# Designing a minibinder for the ribonuclease P protein, substitution by substitution

The starting design is a 92-residue helical minibinder set against the protein component of ribonuclease P from Actinomycetota. All structures and binding effects described here are computed, and none has been measured.

Target sequence: MPVKPRTRAGSGRTLIGSSDISRVLREGSRRTGRVLVVYAFPSGRTTRAGYASPRSIGGAVARNRVRRLMREAWRAVQGSVREGFDVMIVGRPEVRGASLDEVATDLERLLEEAGVTA

Starting binder: SAAAFDPGDGRPLSPRQQDQLFAMVAVDMVQNAPRLRSREELIRFVRGYAEATRDPEVRRLLEEMVEQLRSGAASVDEIRERLVRVAEEQMR

Here is the predicted structure of the unmutated complex.
């Protein structure tokens, strides 16, 4: 009997386990956009997202802000996201200067190319 | 150099670059994911990190951290701080 989805829209605060991170980076598809790179792996479980902000983006404050921006973009597109994927969202240096709309648009396109969205 | 790393350059990630990205995620999670304040969750995460890394010195340090967490020899906060330092070194 299927379990009803929870009303919480997958926060992205909890990434898959450490071994799943490695698998996504090694075996997942990679799609590159203007401000993001997206890795995706068909896990067969509830879709989860993780975020990385390379040091080329800046110091700790800047990287935290970029991580929050990527998380907000994920929330904006989650309505289109299919279940069954582990996703890693990695900021390119240009993400620091991007608007939420730009990041969300880039993310949505990359997820569609990766088959994560319908 | 870390300043040159752009995962969007179209080339397959090298093993070193995979370790660097993993370390970036690890730092972000330790600093920002409430679940990793739990001793049990932190043990699981650090053990997975030790299994994932290709650097034998880093693996040894991580395995020591797992044992210190399991035995209670170190607090969760001490290990979280140490983990961040280890991961930041890997990103260099």
């Amino acid at each position: 009997m299927p379990v009803k989805p929870r009303t919480r829209a997958g926060s992205g605060r909890t990434l898959i386990g450490s071994s799943d991170i490695s698998r996504v980076l090694r075996e997942g598809s990679r799609r590159t956009g203007r401000v993001l790179v997206v890795y995706a792996f068909p896990s067969g479980r509830t879709t989860r997202a993780g975020y990385a902000s390379p040091r080329s983006i800046g110091g700790a404050v800047a990287r935290n802000r970029v991580r929050r921006l990527m998380r907000e973009a994920w929330r904006a597109v989650q309505g289109s996201v299919r279940e069954g994927f582990d996703v890693m969202i990695v900021g390119r240096p240009e993400v620091r200067g991007a608007s939420l709309d730009e990041v969300a648009t880039d993310l949505e396109r990359l997820l569609e190319e990766a088959g994560v969205t319908a | 150099s870390a300043a040159a790393f752009d995962p969007g350059d179209g080339r397959p990630l090298s093993p070193r670059q995979q370790d660097q990205l993993f370390a970036m995620v690890a730092v972000d999670m330790v600093q920002n994911a409430p679940r990793l304040r739990s001793r049990e969750e932190l043990i699981r995460f650090v053990r997975g990190y030790a299994e994932a890394t290709r650097d034998p010195e880093v693996r040894r340090l991580l395995e020591e951290m797992v044992e210190q967490l399991r035995s209670g020899a170190a607090s969760v906060d001490e290990i979280r701080e140490r983990l961040v330092r280890v991961a930041e070194e890997q990103m260099r």

The binder's first helix lies across a largely hydrophobic patch. Its Leu21, Phe22, Val25 and Met29 pack against a surface that includes the target's Ile21, Leu25, Tyr39 and Met88, while its Asp28 and Asn32 hydrogen bond to the target's Ser53 and Arg67, respectively. From the second helix, Phe45 meets target Ser18. The binder's N-terminal loop runs past target Arg30 and Arg92, two of several arginines bordering the site.

Each mutant is compared with the parent, meaning the best design up to that point.

## R11N + N32Q + F45K

This mutant ranks far lower than the starting design. In the parent, binder Arg11 hydrogen bonds through its backbone to target Arg30, Asn32 engages target Arg67, and Phe45 rests on target Ser18. Putting lysine in place of a ring may be costly on such a positive surface, but the mutant has no reliable pose and the three effects cannot be separated.

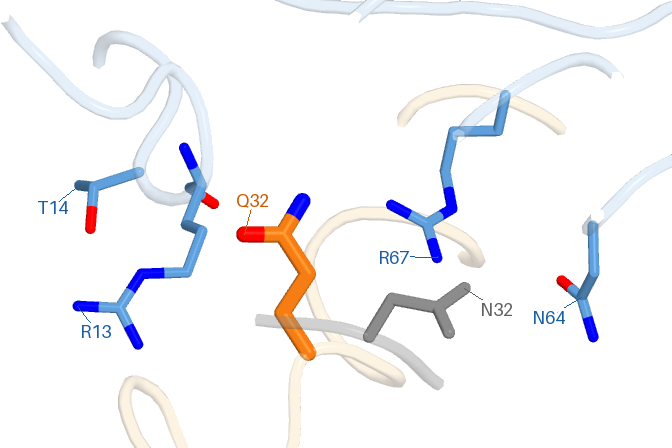
N32Q laid onto the parent's pose near target Asn64 and Arg67, with the old side chain gray, the new one orange and target residues blue. Each close-up shows one of several predicted models, with close polar atoms joined by dashes; a bond that most other predictions lack is treated as absent in the text.

## A33R + E88M + R92N

The ranking hardly moves, so the parent stays. The binder's new Arg33 only grazes target Thr14 and Ile16, and Met88 is as loosely associated with target Arg55 as the glutamate was. R92N removes a positive charge near that arginine, and binder Tyr49 gains a backbone hydrogen bond to target Ser18, without any net benefit.

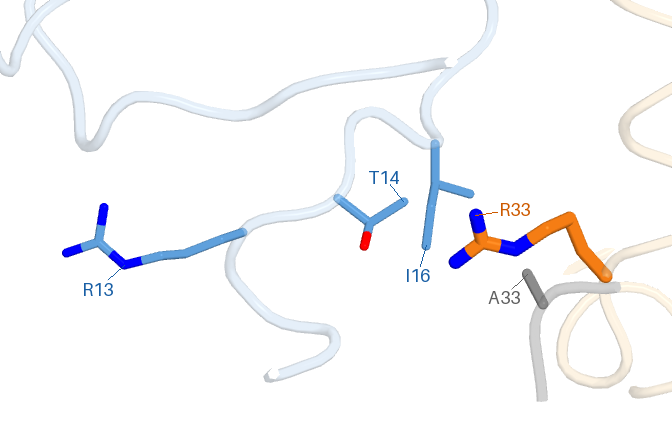
A33R beside target Arg13, Thr14 and Ile16.

## F45Q

With this single substitution, the modelled interface deteriorates. Binder Phe45 both packs against target Ser18 and hydrogen bonds to it through the backbone, whereas the glutamine mutant cannot be placed with confidence. Glutamine has the same backbone atoms, so the loss probably lies in the ring's packing or its support of the second helix.

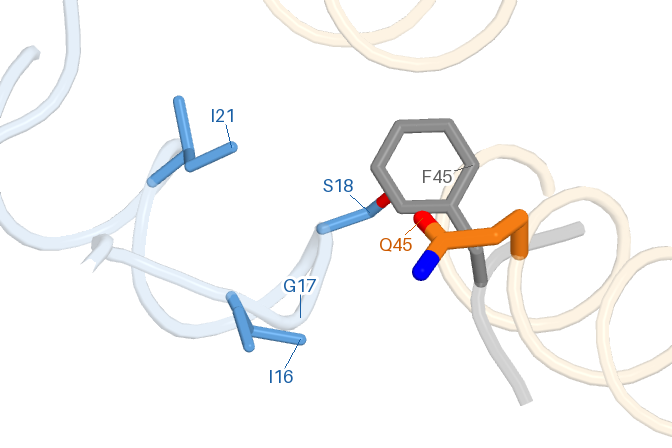
F45Q near target Ile16, Ser18 and Ile21.

## R35H

R35H ranks higher and becomes the parent. Arg35, in a binder loop, had no lasting contact with the target, but histidine packs against target Ile16. A compact, mostly neutral ring plausibly suits that hydrophobic neighbor better than a long, charged chain.

Other contacts adjust too. Binder Asp6 gains a salt bridge with target Arg30, and Leu13 packs against the same arginine. Binder Pro7 leaves target Val37, Val25 leaves target Ala52, and the binder's own Ala52 loses its hydrogen bond to target Arg26.

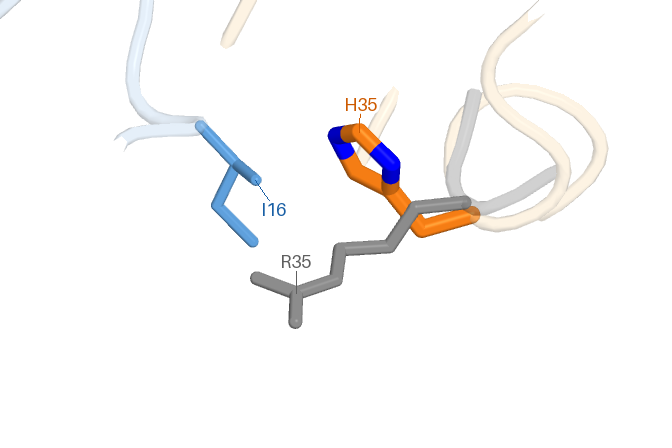
R35H beside target Ile16, with the old binder laid onto the new pose.

## P7A + L21E + V25K

The result ranks far lower, with no dependable pose. Binder Pro7 only brushes target Arg30, but Leu21 packs on target Leu25 and Tyr39, and Val25 on target Met88. Placing charges against this greasy patch is the likeliest problem, since burying them means stripping away their water.

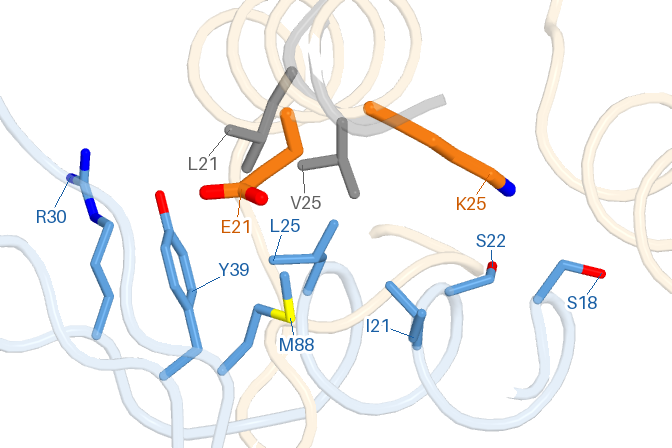
V25K and L21E laid onto the parent's pose among target Ile21, Leu25, Tyr39 and Met88.

## L13F

Here the modelled interface deteriorates sharply. Phenylalanine keeps leucine's packing against target Arg30 and also reaches Tyr39, but the binder shifts. Its Leu21 loses target Tyr39, its Asp28 loses a hydrogen bond to the backbone of target Ser53, and its Asp6 trades the Arg30 salt bridge for a place near the target's negative Glu94. The larger ring appears to make room for itself at the expense of other contacts.

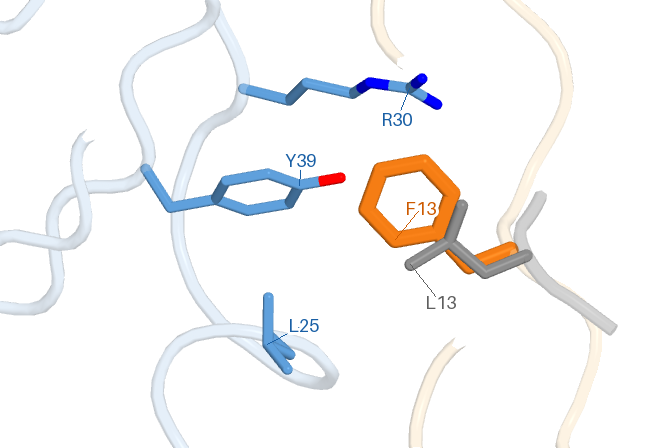
L13F among target Leu25, Arg30 and Tyr39, with the old binder laid onto the new pose.

## D6T + A26V + A33S

This combination ranks higher, and all three substitutions join R35H in the parent. Binder Thr6 gives up aspartate's salt bridge with target Arg30 and hydrogen bond to Thr32, and only skims both. Binder positions 26 and 33 have no consistent target contact before or after.

The gains appear along the first helix: Gln18 hydrogen bonds to the backbone of target Arg26, Asp19 forms a salt bridge with its side chain, and Asp28 gains a hydrogen bond to target Ser53. The helix may be seated better, though no one substitution can take the credit.

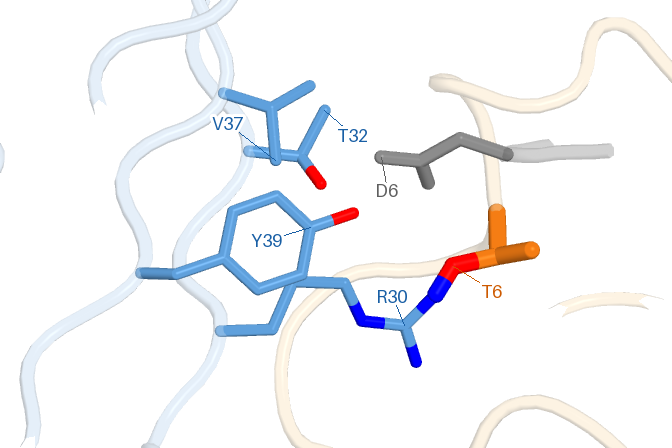
D6T near target Arg30, Thr32 and Tyr39.

## R11E + L13W + D28W

The mutant falls far down the ranking and adopts a different pose. Binder Glu11 loses arginine's backbone hydrogen bond to target Arg30, while Trp13 spreads over target Leu25, Arg30 and Tyr39. Trp28 abandons aspartate's partners, target Ser53 and Arg67, for the region around Arg48, Asp86 and Met88. The tryptophans may simply be too large for the original arrangement.

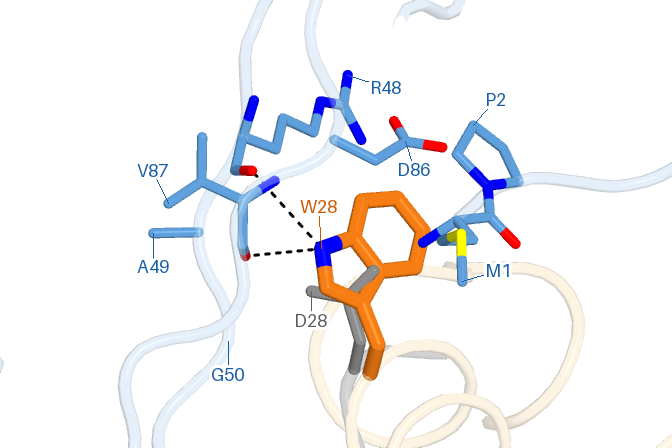
D28W near target Arg48, Asp86 and Val87, with the old binder laid onto the new pose.

## V25T

Small as it is, V25T ranks far lower. Threonine has nearly valine's shape and still packs against target Ile21 and Met88, but it replaces a methyl with a hydroxyl, which probably goes unsatisfied between those nonpolar side chains. Farther off, binder Gln18 and Asp19 lose their bonds to target Arg26, and Leu13 moves from target Arg30 to Tyr39.

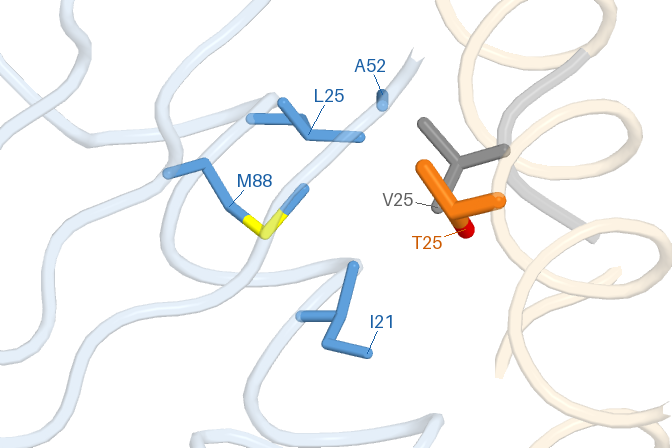
V25T among target Ile21, Leu25, Ala52 and Met88.

## L21M

The modelled interface is about as good as before, and the parent keeps leucine. Methionine still packs against target Leu25 but lets go of Tyr39, which binder Leu13 picks up. This position seems to accept another nonpolar side chain of similar size.

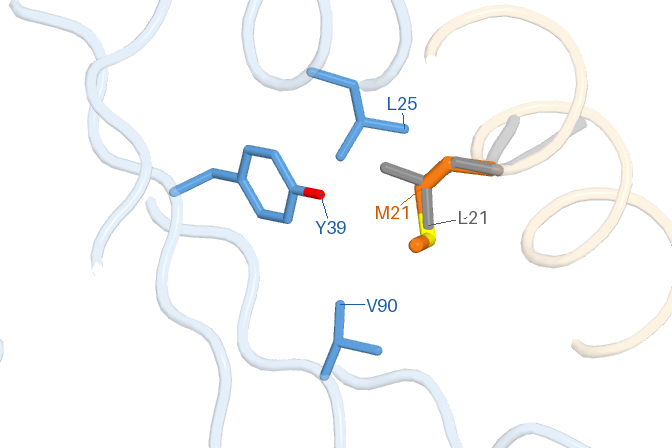
L21M beside target Leu25, Tyr39 and Val90.

## F5M + T6N + G48K

These substitutions rank far lower and leave the pose uncertain. All three original residues touch the target only lightly: Phe5 at Thr32, Thr6 at Arg30 and Thr32, and Gly48 at Ser18 and Ser19. Lysine might crowd the space that glycine leaves open, but the contacts do not explain so large a drop.

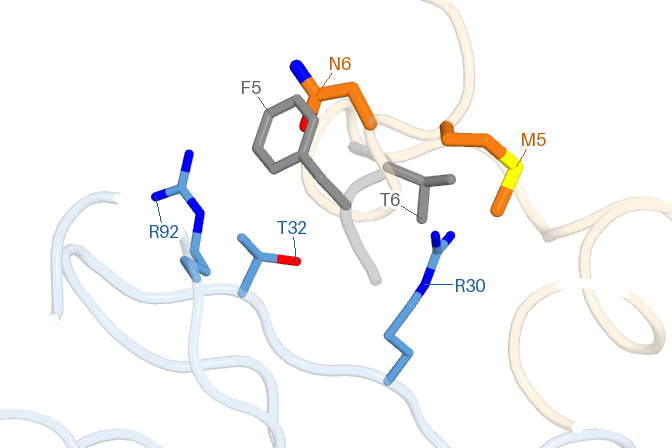
F5M and T6N laid onto the parent's pose near target Arg30, Thr32 and Arg92.

## F5L + F45M + R54T

A large fall in rank follows, and no convincing pose emerges. R54T removes a positive charge near target Arg26, which might seem helpful, but binder Arg54 also packs against that residue. The binder loses two rings as well, Phe5 by target Thr32 and Phe45 on target Ser18, so the cause remains open.

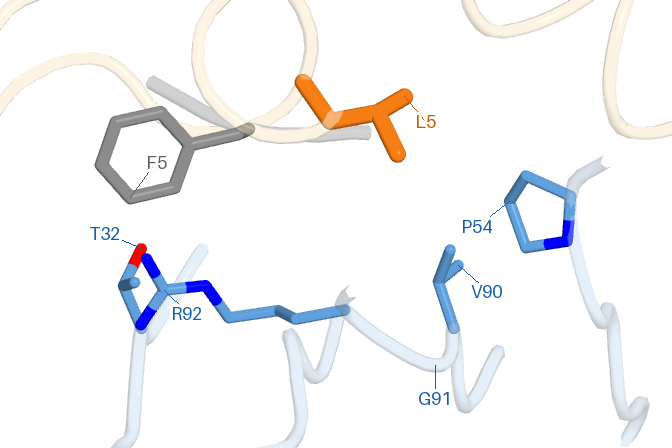
F5L near target Thr32, Val90 and Arg92.

## F5A + T6E + F45M

The modelled interface deteriorates greatly. Binder Ala5 now grazes target Arg31 instead of Thr32, Glu6 makes a backbone hydrogen bond to Arg31, and Asp9 gains a hydrogen bond to Thr32. Met45 retains phenylalanine's contacts with target Ser18, although binder Arg54 stops packing on target Arg26. These modest changes do not account for the size of the loss.

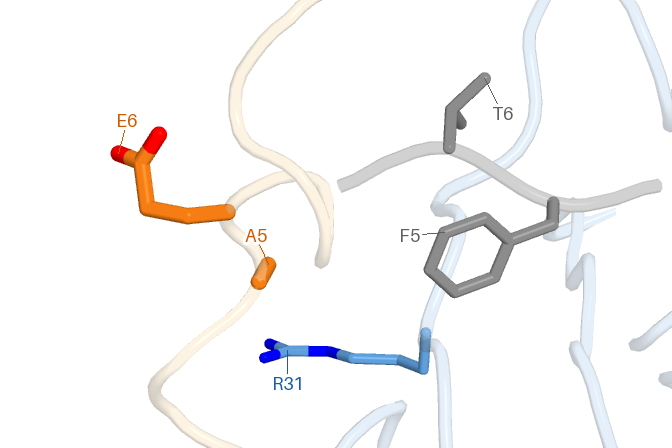
F5A and T6E beside target Arg31, with the old binder laid onto the new pose.

## F22T + H35D + T53W

This mutant ranks far below the parent. Binder Phe22 spans target Ser18, Ile21, Ser22 and Leu25, whereas threonine reaches only Ser18 and Ile21. Asp35 loses histidine's packing on target Ile16, and Trp53 finds no partner where threonine brushed target Arg26. The pose shifts, and binder Gln18, Asp19 and Ala52 lose their bonds to Arg26. Reduced nonpolar packing is a reasonable explanation.

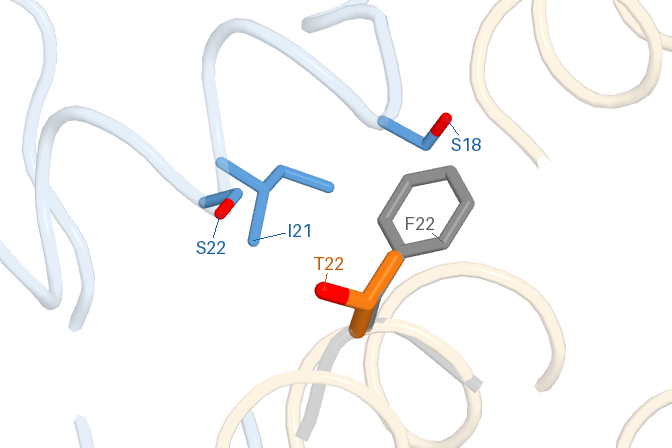
F22T near target Ser18, Ile21 and Ser22, with the old binder laid onto the new pose.

## F22A + D28Q + F45L

The ranking drops steeply, and the binder's placement becomes unreliable. Alanine cannot cover the target helix as Phe22 does, glutamine lacks the charge behind Asp28's salt bridge with target Arg67, and leucine replaces the ring on target Ser18. Any of these could contribute.

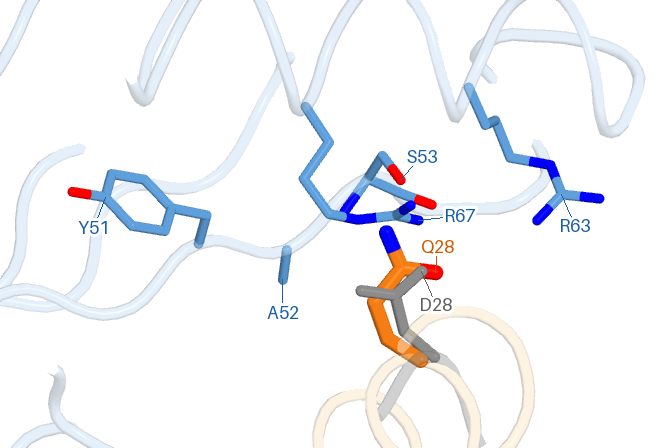
D28Q laid onto the parent's pose near target Ser53, Arg63 and Arg67.

## Q18R + D19E + E41G

Together these rank far lower, without a trustworthy pose. Binder Gln18 and Asp19 both hold target Arg26 in the parent. Arginine would bring a like charge to that spot, and glutamate would lengthen the salt bridge partner. Binder Glu41 makes no regular target contact, but glycine could loosen the second helix.

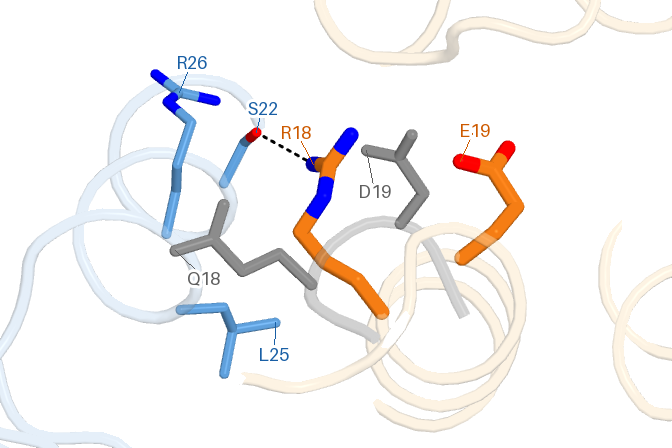
Q18R and D19E near target Ser22, Leu25 and Arg26.

## G8E + V25L + D28L

The modelled interface deteriorates badly, and no pose is well supported. Binder Gly8 is only in glancing contact with target Arg30. Leucine keeps position 25 nonpolar but may fit less well against target Ile21 and Met88, while at position 28 it can reproduce neither the side-chain hydrogen bond to target Ser53 nor the salt bridge with Arg67.

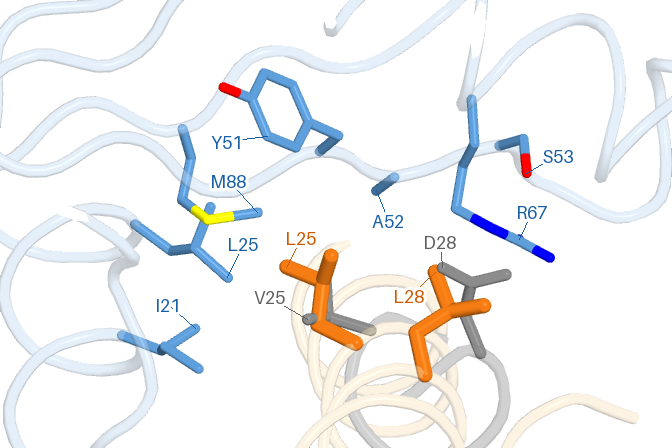
D28L and V25L laid onto the parent's pose among target Ile21, Ser53, Arg67 and Met88.

## D9N

D9N ranks level with the parent and is not kept. Aspartate only skims target Arg30 and Arg31. Asparagine packs on Arg31, hydrogen bonds to the backbone of target Thr32, and comes with a backbone-to-backbone bond to Arg30. These bonds may merely offset the lost negative charge, or count for little in a loop.

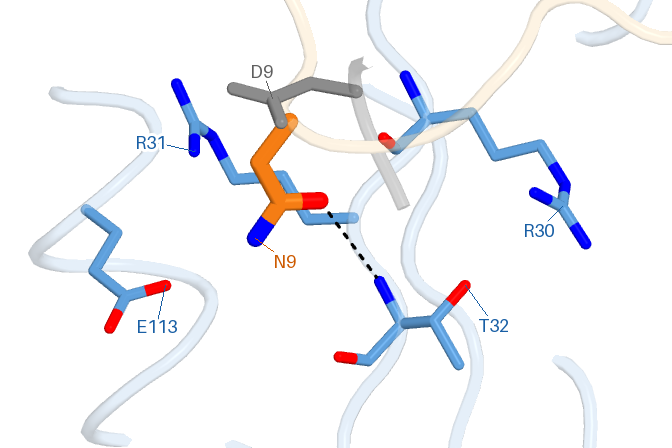
D9N beside target Arg30, Arg31 and Thr32.

## The resulting design

The best design carries D6T + A26V + A33S + R35H. It ranks far higher than the start, and its interface is predicted with confidence.

Final binder: SAAAFTPGDGRPLSPRQQDQLFAMVVVDMVQNSPHLRSREELIRFVRGYAEATRDPEVRRLLEEMVEQLRSGAASVDEIRERLVRVAEEQMR

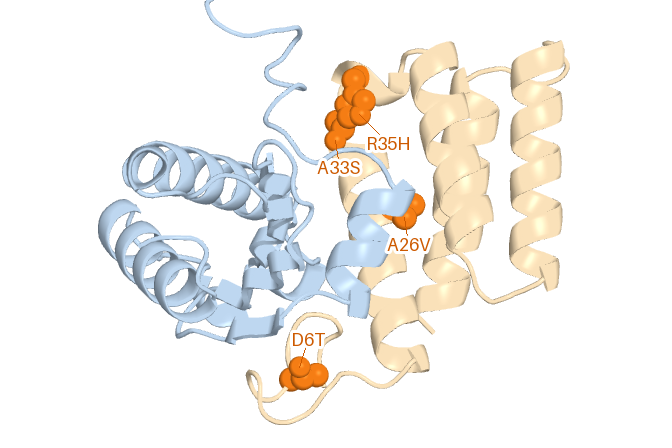
The final complex, with the target pale blue, the binder pale orange and side chains that differ from the start as orange spheres.

## What this target wants

The predictions favor a first helix with a nonpolar face against target Ile21, Leu25, Tyr39 and Met88. That means leucine or methionine at binder position 21, phenylalanine at 22 and valine at 25, with Met24 and Met29 extending the contact. Beside this core, they favor His35 on target Ile16, Phe45 on target Ser18, and leucine over a larger ring at 13.

Around the rim, the favored model pairs binder acids with target arginines: Asp19 with Arg26, Asp28 with Arg67 and Glu88 with Arg55. Binder Gln18 and Asp28 add hydrogen bonds to target Arg26 and Ser53. The evidence for these polar residues, and for Phe22, comes from the modelled contacts and from combined substitutions, so it is less direct.

The predictions argue against polar groups in the hydrophobic patch, even one hydroxyl at position 25, and against bulk that displaces the binder. Extra contacts in the N-terminal loop bring no predicted gain on their own, and the higher-ranking designs keep the first helix's packing largely intact.